# Fitting an antibody to a LytTR-type protein

How does an antibody cover exposed aromatic rings while also accommodating positive charges? That was the chemical problem posed by this site on an HTH LytTR-type domain-containing protein from Larkinella, represented here by what may be a single domain. Every structure was predicted, and every verdict on binding came from assessing those models, with nothing measured.

Target sequence: MESTLVTHLSGWGNYTRIHYADGKEKVVCRTLKRALAKTPFSHFIRIHRKTAVNPFFVARIRWPANAQAGSARCIIKGSASPGGQSLTVSRRRIALVRRQFDQYHHVADGHS

Starting antibody Fv: VH: QVQLVQSGAEVKKPGASVKVSCKASGYTFTNYFINWVRQAPGQGLEWMGLIFPGSGLTNYAQKLQGRVTMTTDTSTSTAYMELRSLRSDDTAVYYCARSAFGENLEYWGQGTLVTVSS VL: DIQMTQSPSSLSASVGDRVTITCKASQNIDESLGWYQQKPGKAPKRLIYSADFLDSGVPSRFSGSGSGTEFTLTISNLQPEDFATYYCQQAYKPSMTFGQGTKLEIK

Computed backbone of the complex, before any changes:
């Protein structure tokens, strides 16, 4: 299973939905946690209890202005939707996700 | 428009099997789960299980494990539910219903009455 | 399996009333809860998904709220067509269990 074409993963109990850049989807019988434990998805970043993203498909992250302004939004490039696909970063994960993305210069400094 | 059309009513004897069909139209059949739900006369809704078409991935309600088999035929966009070793308390209306990944049941078939009597 | 418990089991109300039906989950289910309306002899119809999102075509007098383990369905300004049985259902896990139902009867 080649992750270079995969934008993000969605979890639901013992199922994981694999989202491809061309808009196709595949469902496998594996928890999101188990999917993330191994290649090809071990470098994916978990942004929500039920969502993990391929950092190389993240165009930008919109951070909330303050804690009351809501959750962060992770914008996925390569979607079929104009303007990209927006995914929720859970509030409790914002600090961790910000740190994990520090190593991905195309997100932090705008080269994407 | 999304439609789920089920097979007609059935009368069975205890110990027999029943297979109910659910023909889907108006959407990409392999992109959604098909769930089966039953309702005994005067009773509430009981989730029986689900299948993801094409892949054959299934989850069954624990009380029905070993007696139920769910299958699909993607060439005809049809889902099937087979319940074996029927008992009188399996008398119910059986529904098929579609759900997206991780979501509740949006579209329902019209229901199929299965009566189990000696 | 996640147990879903509805209350009350039945209630009587008049046209124009405001009613509230409660659903409790045996564990945290986040916002993964739907509400259904069923009339005699008909298939259930989904009203609400993800706790508080109205399905297309559902009147705005229906509303849902809650998260975690407690959820409510509120029907304001009851109409004759609202007298039915209502079910909650969790979608937190693939084994999508229902509540036992609440019958709303005309007074």
């Amino acid at each position: 299973m080649e992750s270079t074409l995969v934008t993000h993963l969605s979890g639901w109990g013992n199922y994981t939905r694999i989202h491809y850049a061309d808009g196709k989807e595949k469902v496998v019988c594996r928890t999101l946690k188990r999917a993330l434990a191994k290649t090809p998805f071990s470098h994916f970043i978990r942004i929500h209890r039920k969502t993990a993203v391929n950092p190389f498909f993240v165009a930008r992250i919109r951070w909330p202005a303050n804690a009351q302004a809501g959750s962060a939004r992770c914008i996925i490039k390569g979607s079929a939707s104009p303007g990209g696909q927006s995914l929720t970063v859970s509030r409790r994960r914002i600090a961790l996700v910000r740190r994990q993305f520090d190593q991905y210069h195309h997100v932090a400094d705008g080269h994407s | 428009q999304v439609q789920l059309v089920q097979s007609g009513a059935e009368v069975k004897k205890p110990g027999a099997s029943v297979k109910v069909s659910c023909k889907a139209s108006g959407y990409t059949f392999t992109n959604y789960f098909i769930n089966w739900v039953r309702q005994a006369p005067g009773q509430g809704l009981e989730w029986m299980g689900l299948i993801f078409p094409g892949s054959g991935l299934t989850n069954y309600a624990q009380k029905l494990q070993g007696r139920v088999t769910m299958t699909t035929d993607t060439s005809t966009s049809t889902a099937y539910m087979e319940l074996r070793s029927l008992r009188s308390d399996d008398t119910a209306v059986y529904y098929c219903a579609r759900s997206a990944f991780g979501e509740n049941l949006e579209y329902w078939g019209q229901g199929t009455l299965v009566t189990v009597s000696s | 399996d996640i147990q879903m418990t509805q209350s009350p089991s039945s209630l009587s109300a008049s046209v124009g009333d405001r009613v509230t039906i409660t659903c409790k989950a045996s564990q945290n289910i986040d916002e993964s809860l739907g509400w259904y309306q069923q009339k005699p002899g008909k298939a259930p119809k989904r009203l609400i998904y993800s706790a508080d999102f109205l399905d297309s075509g559902v009147p705005s007098r229906f509303s849902g709220s809650g998260s975690g383990t407690e959820f409510t369905l509120t029907i304001s300004n009851l109409q004759p067509e609202d007298f039915a049985t209502y079910y909650c259902q969790q979608a937190y896990k693939p084994s999508m269990t229902f509540g036992q139902g609440t019958k709303l009867e005309i007074k």

Numbering ran sequentially along each chain, without a standard antibody scheme. The target presented W12, Y15 and V27 on strands, and the basic pair R49 and K50 on a loop. Each trial was built on the best design so far and compared with it.

## Light-chain P94V

We begin in CDR-L3, where light-chain P94V made predicted affinity much lower. The proline had rested against target W12, G13 and Y15, and with valine the complex could not be modelled reliably. Proline's ring restrains the backbone, so it may have both shaped the loop and supplied a contact surface. The starting design stayed.

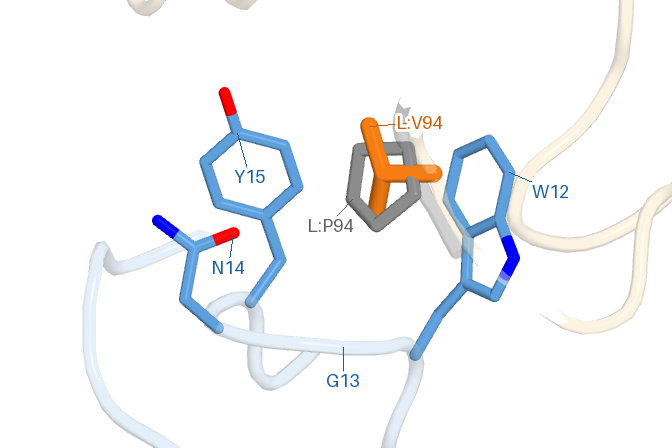
Light-chain P94V near target W12, G13, N14 and Y15, with the old side chain gray, the new one orange and target residues blue. Dashes in these pictures mark polar contacts in a single prediction; a bond that most other predictions lack is treated as absent in the text.

## Heavy-chain N59W and light-chain P94L

Together, heavy-chain N59W and light-chain P94L were expected to hurt badly. The asparagine, in CDR-H2, had hydrogen-bonded to target N14 and Y15. Bulky tryptophan would struggle to copy those bonds, and the proline was gone again. No dependable model emerged, and the blame could not be divided. Neither edit was kept.

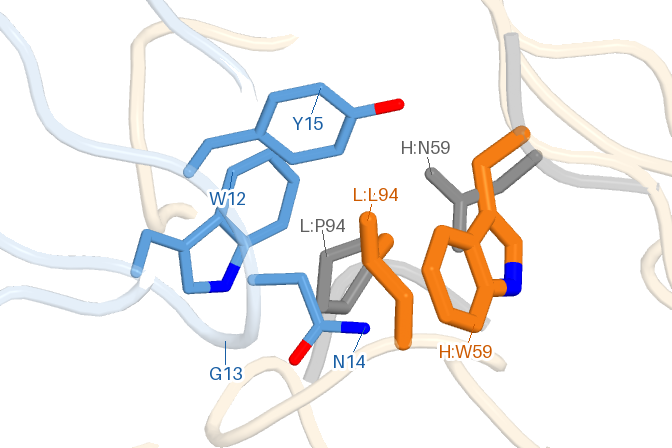
Heavy-chain N59W and light-chain P94L beside target W12, G13, N14 and Y15.

## Heavy-chain L50V

With heavy-chain L50V, the modelled interaction got weaker. Leucine at this CDR-H2 position had reached both target W12 and Y15, whereas valine only grazed Y15. One carbon shorter, it probably left the rings less well covered, and leucine stayed.

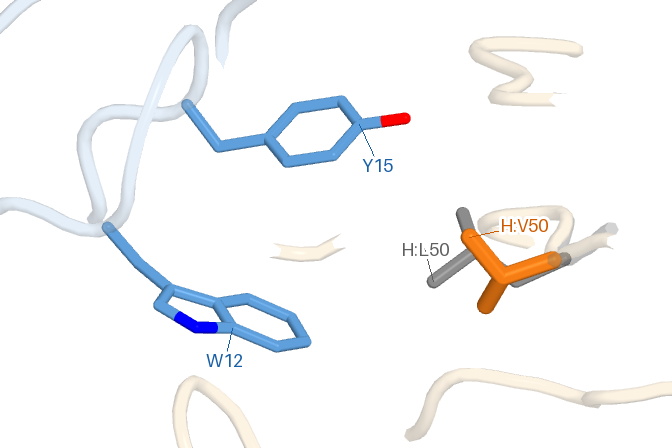
Heavy-chain L50V with target W12 and Y15.

## Heavy-chain L57W

Heavy-chain L57W, also in CDR-H2, was expected to enhance affinity. Tryptophan met the same target residues as leucine had: Y15, V27, V28 and C29. Its broad ring plausibly covered this largely nonpolar patch more fully, outweighing the loss of a backbone hydrogen bond between heavy-chain T58 and target Y15. This became the best design so far.

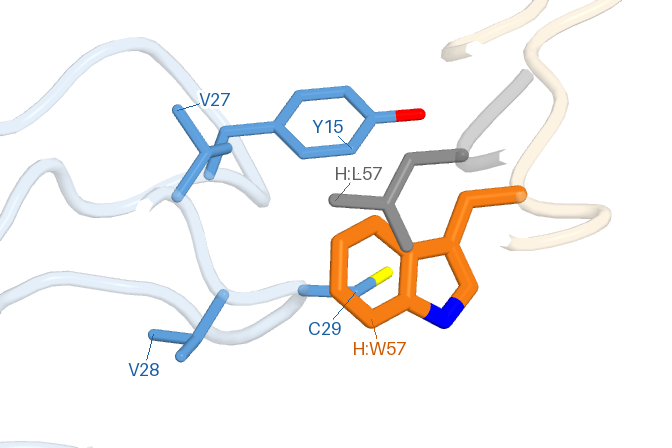
Heavy-chain L57W alongside target Y15, V27, V28 and C29.

## Heavy-chain F52L and light-chain K93L

Predicted affinity fell sharply when heavy-chain F52L was combined with light-chain K93L. The CDR-H2 phenylalanine had leaned on target V27, while the CDR-L3 lysine had only brushed target W12. Losing the ring may have mattered, but the binding arrangement became uncertain and neither edit was tested alone. Both were dropped.

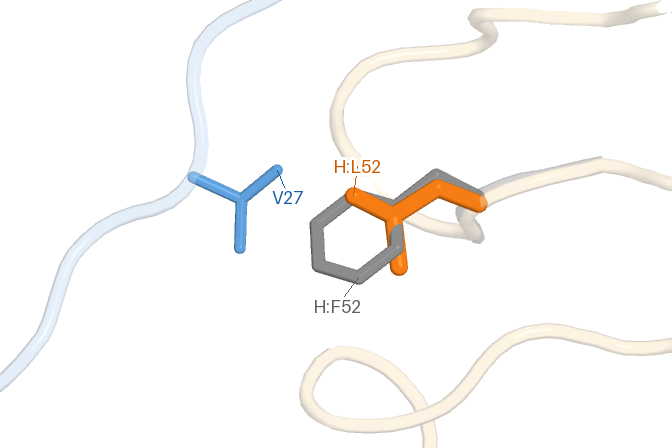
Heavy-chain F52L near target V27, with the variant overlaid on the earlier design's pose.

## Heavy-chain W57R

Heavy-chain W57R was expected to reduce affinity. Arginine still contacted target Y15 and C29 but lost V27 and V28. A flexible, charged side chain seemed a poorer cover for the valines than a flat ring, so tryptophan remained.

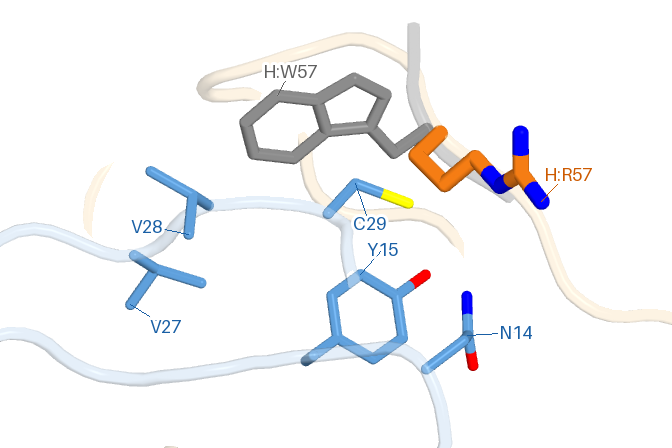
Heavy-chain W57R beside target N14, Y15, V27, V28 and C29.

## Heavy-chain F52V

On its own, heavy-chain F52V gave lower predicted affinity. Valine contacted target Y15 in place of V27. Notice that its neighbours changed too: heavy-chain F33 lost target Y15, and heavy-chain W57 lost target V27. The larger ring had apparently helped position the surrounding aromatics, and the edit was set aside.

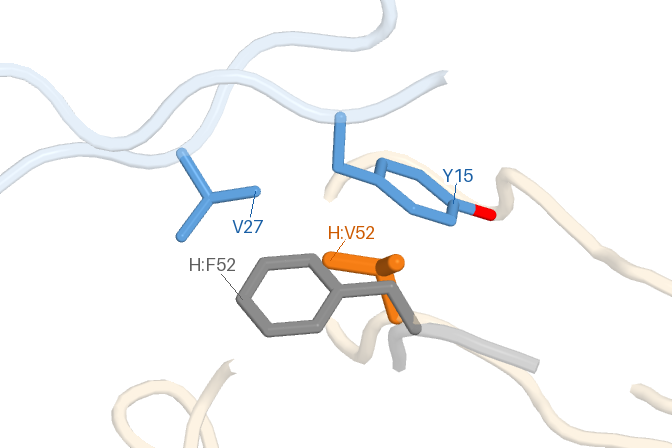
Heavy-chain F52V with target Y15 and V27.

## Heavy-chain G102I

In CDR-H3, heavy-chain G102I made the modelled interaction far weaker. Glycine had made only glancing contact with target W12, and isoleucine yielded no trustworthy placement of the antibody. Perhaps there was no room for a side chain, or the loop needed a backbone shape that glycine adopts easily. Glycine stayed.

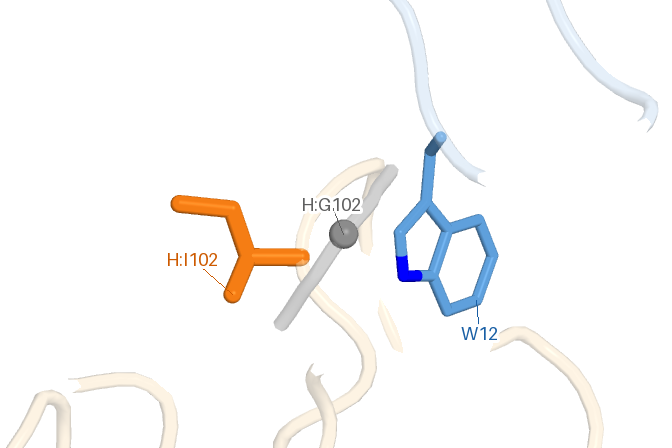
Heavy-chain G102I near target W12, superimposed on the earlier design's pose.

## Heavy-chain F33I and F101Y

The heavy-chain pair F33I and F101Y was expected to reduce affinity greatly. F33, in CDR-H1, had covered target W12 and Y15. F101, in CDR-H3, had spanned target S10, G11, W12, Y15, T16, R17 and V27. Removing one ring or adding a hydroxyl to the other could have spoiled a close fit, but the model was too uncertain to say. Both phenylalanines were retained.

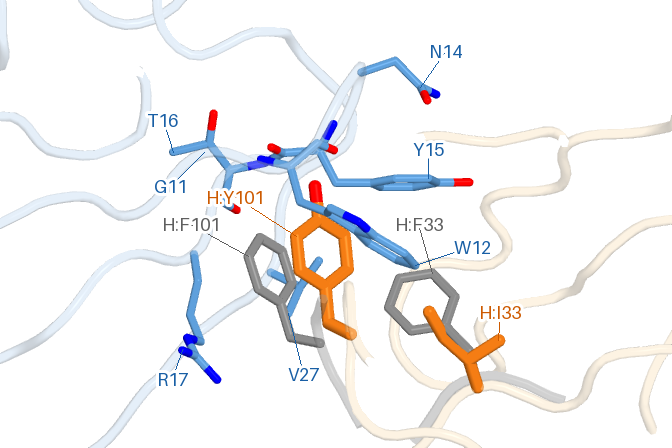
Heavy-chain F33I and F101Y, overlaid on the earlier pose, with target G11, W12, N14, Y15, T16, R17 and V27.

## Heavy-chain G102F

For heavy-chain G102F, predicted affinity was much lower. Replacing glycine's slight touch on target W12 with a ring left the complex without a convincing model. Branched and aromatic side chains had now fared alike, consistent with a need for space or backbone freedom. The edit was discarded.

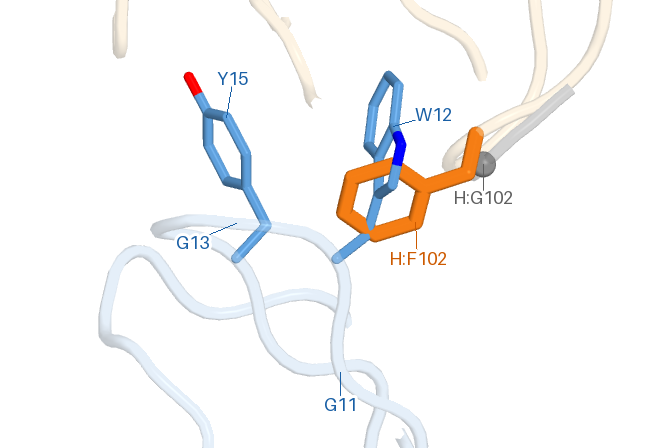
Heavy-chain G102F, placed on the earlier pose, near target G11, W12, G13 and Y15.

## Heavy-chain T58D

Heavy-chain T58D, in CDR-H2, was expected to hurt. Both threonine and aspartate merely skimmed target Y15, so the contacts did not explain the difference. Threonine was kept.

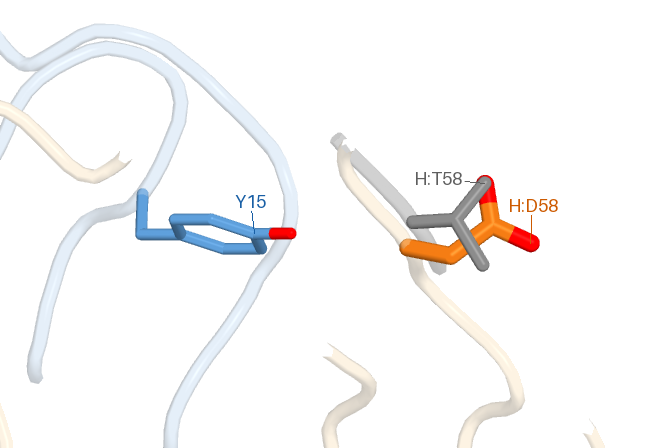
Heavy-chain T58D beside target Y15.

## Heavy-chain F52W and light-chain Y92D

The modelled interaction got stronger with heavy-chain F52W and light-chain Y92D together. Tryptophan preserved the contact with target V27. In CDR-L3, tyrosine had lain against target R49 and hydrogen-bonded to it. Aspartate instead formed salt bridges with both R49 and K50, plus a backbone hydrogen bond with K50.

An acid facing two bases offered a plausible explanation, although the larger ring could also have contributed. Neither edit was isolated, and both entered the best design so far.

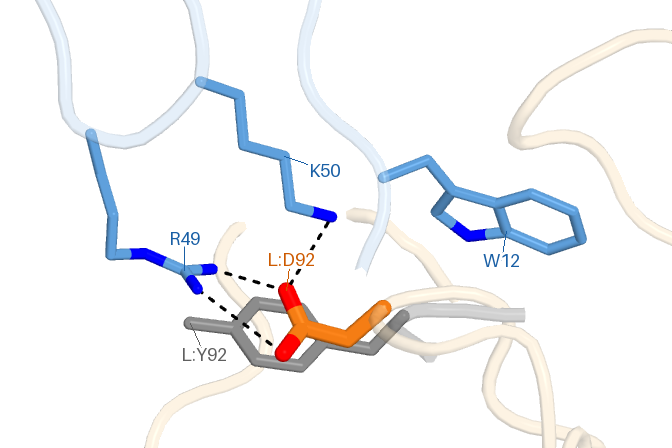
Light-chain Y92D with target W12, R49 and K50.

## Heavy-chain N59R and F101S

Combining heavy-chain N59R and F101S was expected to hurt severely. Arginine replaced the compact amide that had bonded to target N14 and Y15, while serine removed the ring nestled among the target's strands. Either change might explain why no reliable complex was predicted. Neither was carried forward.

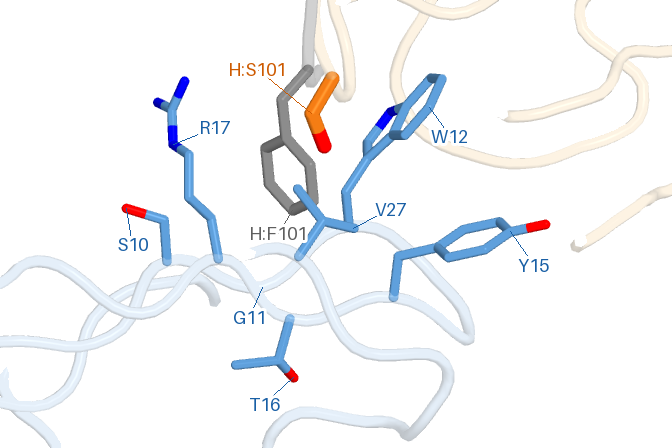
Heavy-chain F101S, superimposed on the earlier pose, with target S10, G11, W12, Y15, T16, R17 and V27.

## Heavy-chain F33K

Heavy-chain F33K lowered predicted affinity. Lysine kept contact with target W12 but lost Y15, as did heavy-chain L50. Heavy-chain W52 gained contacts with both target rings, including a hydrogen bond to Y15. That rearrangement apparently could not compensate for exchanging an aromatic face for a charged chain, so phenylalanine stayed.

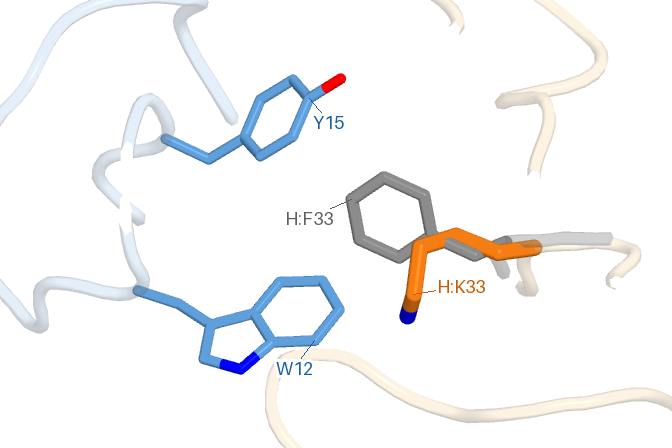
Heavy-chain F33K next to target W12 and Y15.

## Light-chain P94G

With light-chain P94G, the modelled interaction became much weaker. Glycine scarcely reached target W12 and G13 and lost Y15, although light-chain S32 gained a hydrogen bond to target K50. Since valine had also fared poorly, proline's particular shape and rigidity probably mattered more than size alone. It remained in place.

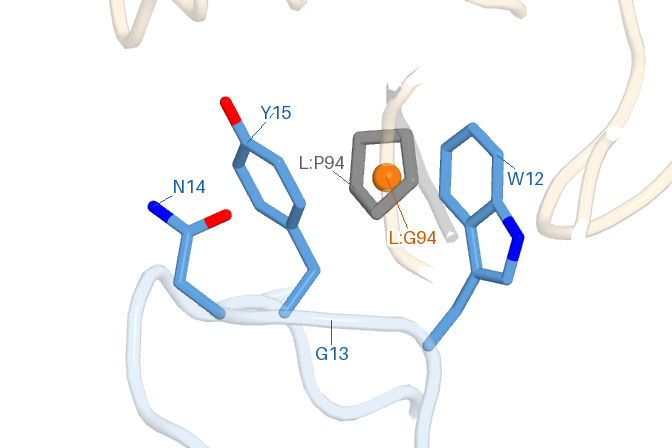
Light-chain P94G near target W12, G13, N14 and Y15.

## Heavy-chain L50F and light-chain D92T

Heavy-chain L50F with light-chain D92T was expected to reduce affinity steeply. Phenylalanine may have crowded the space leucine filled beside target W12 and Y15, and neutral threonine could not form salt bridges with target R49 and K50. The predicted arrangement was too doubtful to distinguish these possibilities, and both edits were dropped.

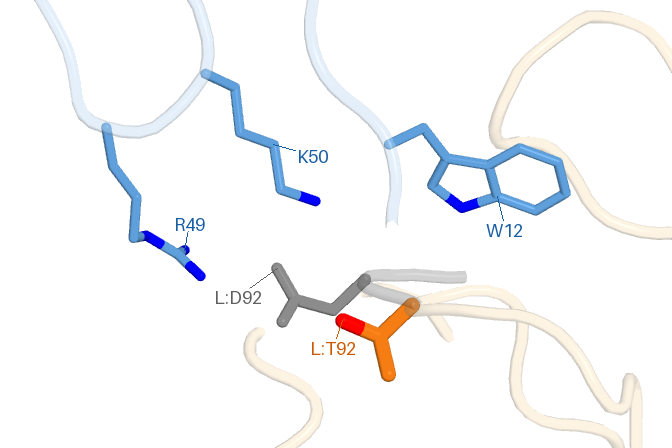
Light-chain D92T with target W12, R49 and K50.

## The resulting design and the target's preferences

The best design overall carried heavy-chain L57W and F52W and light-chain Y92D. Its predicted affinity was far higher than that of the starting antibody, and its interface was modelled with confidence.

Final sequence: VH: QVQLVQSGAEVKKPGASVKVSCKASGYTFTNYFINWVRQAPGQGLEWMGLIWPGSGWTNYAQKLQGRVTMTTDTSTSTAYMELRSLRSDDTAVYYCARSAFGENLEYWGQGTLVTVSS VL: DIQMTQSPSSLSASVGDRVTITCKASQNIDESLGWYQQKPGKAPKRLIYSADFLDSGVPSRFSGSGSGTEFTLTISNLQPEDFATYYCQQADKPSMTFGQGTKLEIK

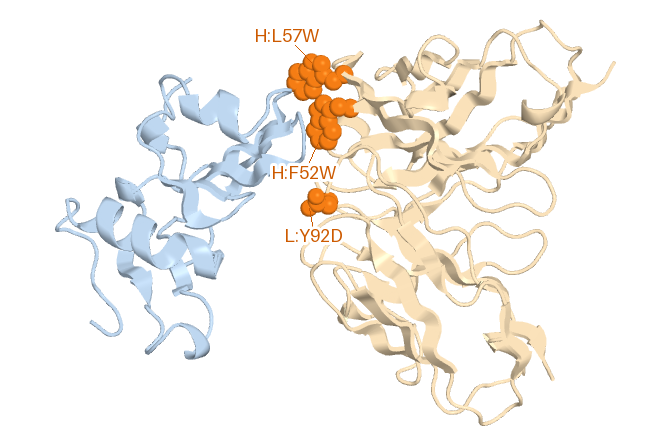
The whole final complex, with the target pale blue, the antibody pale orange and side chains that differ from the start as orange spheres.

So what did this target want? The predictions favored close, nonpolar coverage of target W12 and Y15, supplied by heavy-chain F33, L50 and F101 and light-chain P94. Light-chain M96 and a backbone hydrogen bond from light-chain A91 also engaged W12, though neither position was varied. Beside target V27, large aromatics were preferred at heavy-chain positions 52 and 57, with tryptophan's advantage isolated only at 57.

Among the polar contacts, the favored design paired heavy-chain N59 with target N14 and Y15, light-chain D30 with target R49, and light-chain D92 with both R49 and K50. A compact amide and two acids suited these partners, although none was tested alone.

The predictions argued against shrinking heavy-chain positions 50 and 52 to valine, putting positive charge at heavy-chain 33 or 57, or placing aspartate at heavy-chain 58. Among single edits, they most strongly disfavored replacing light-chain P94 or adding bulk at heavy-chain G102.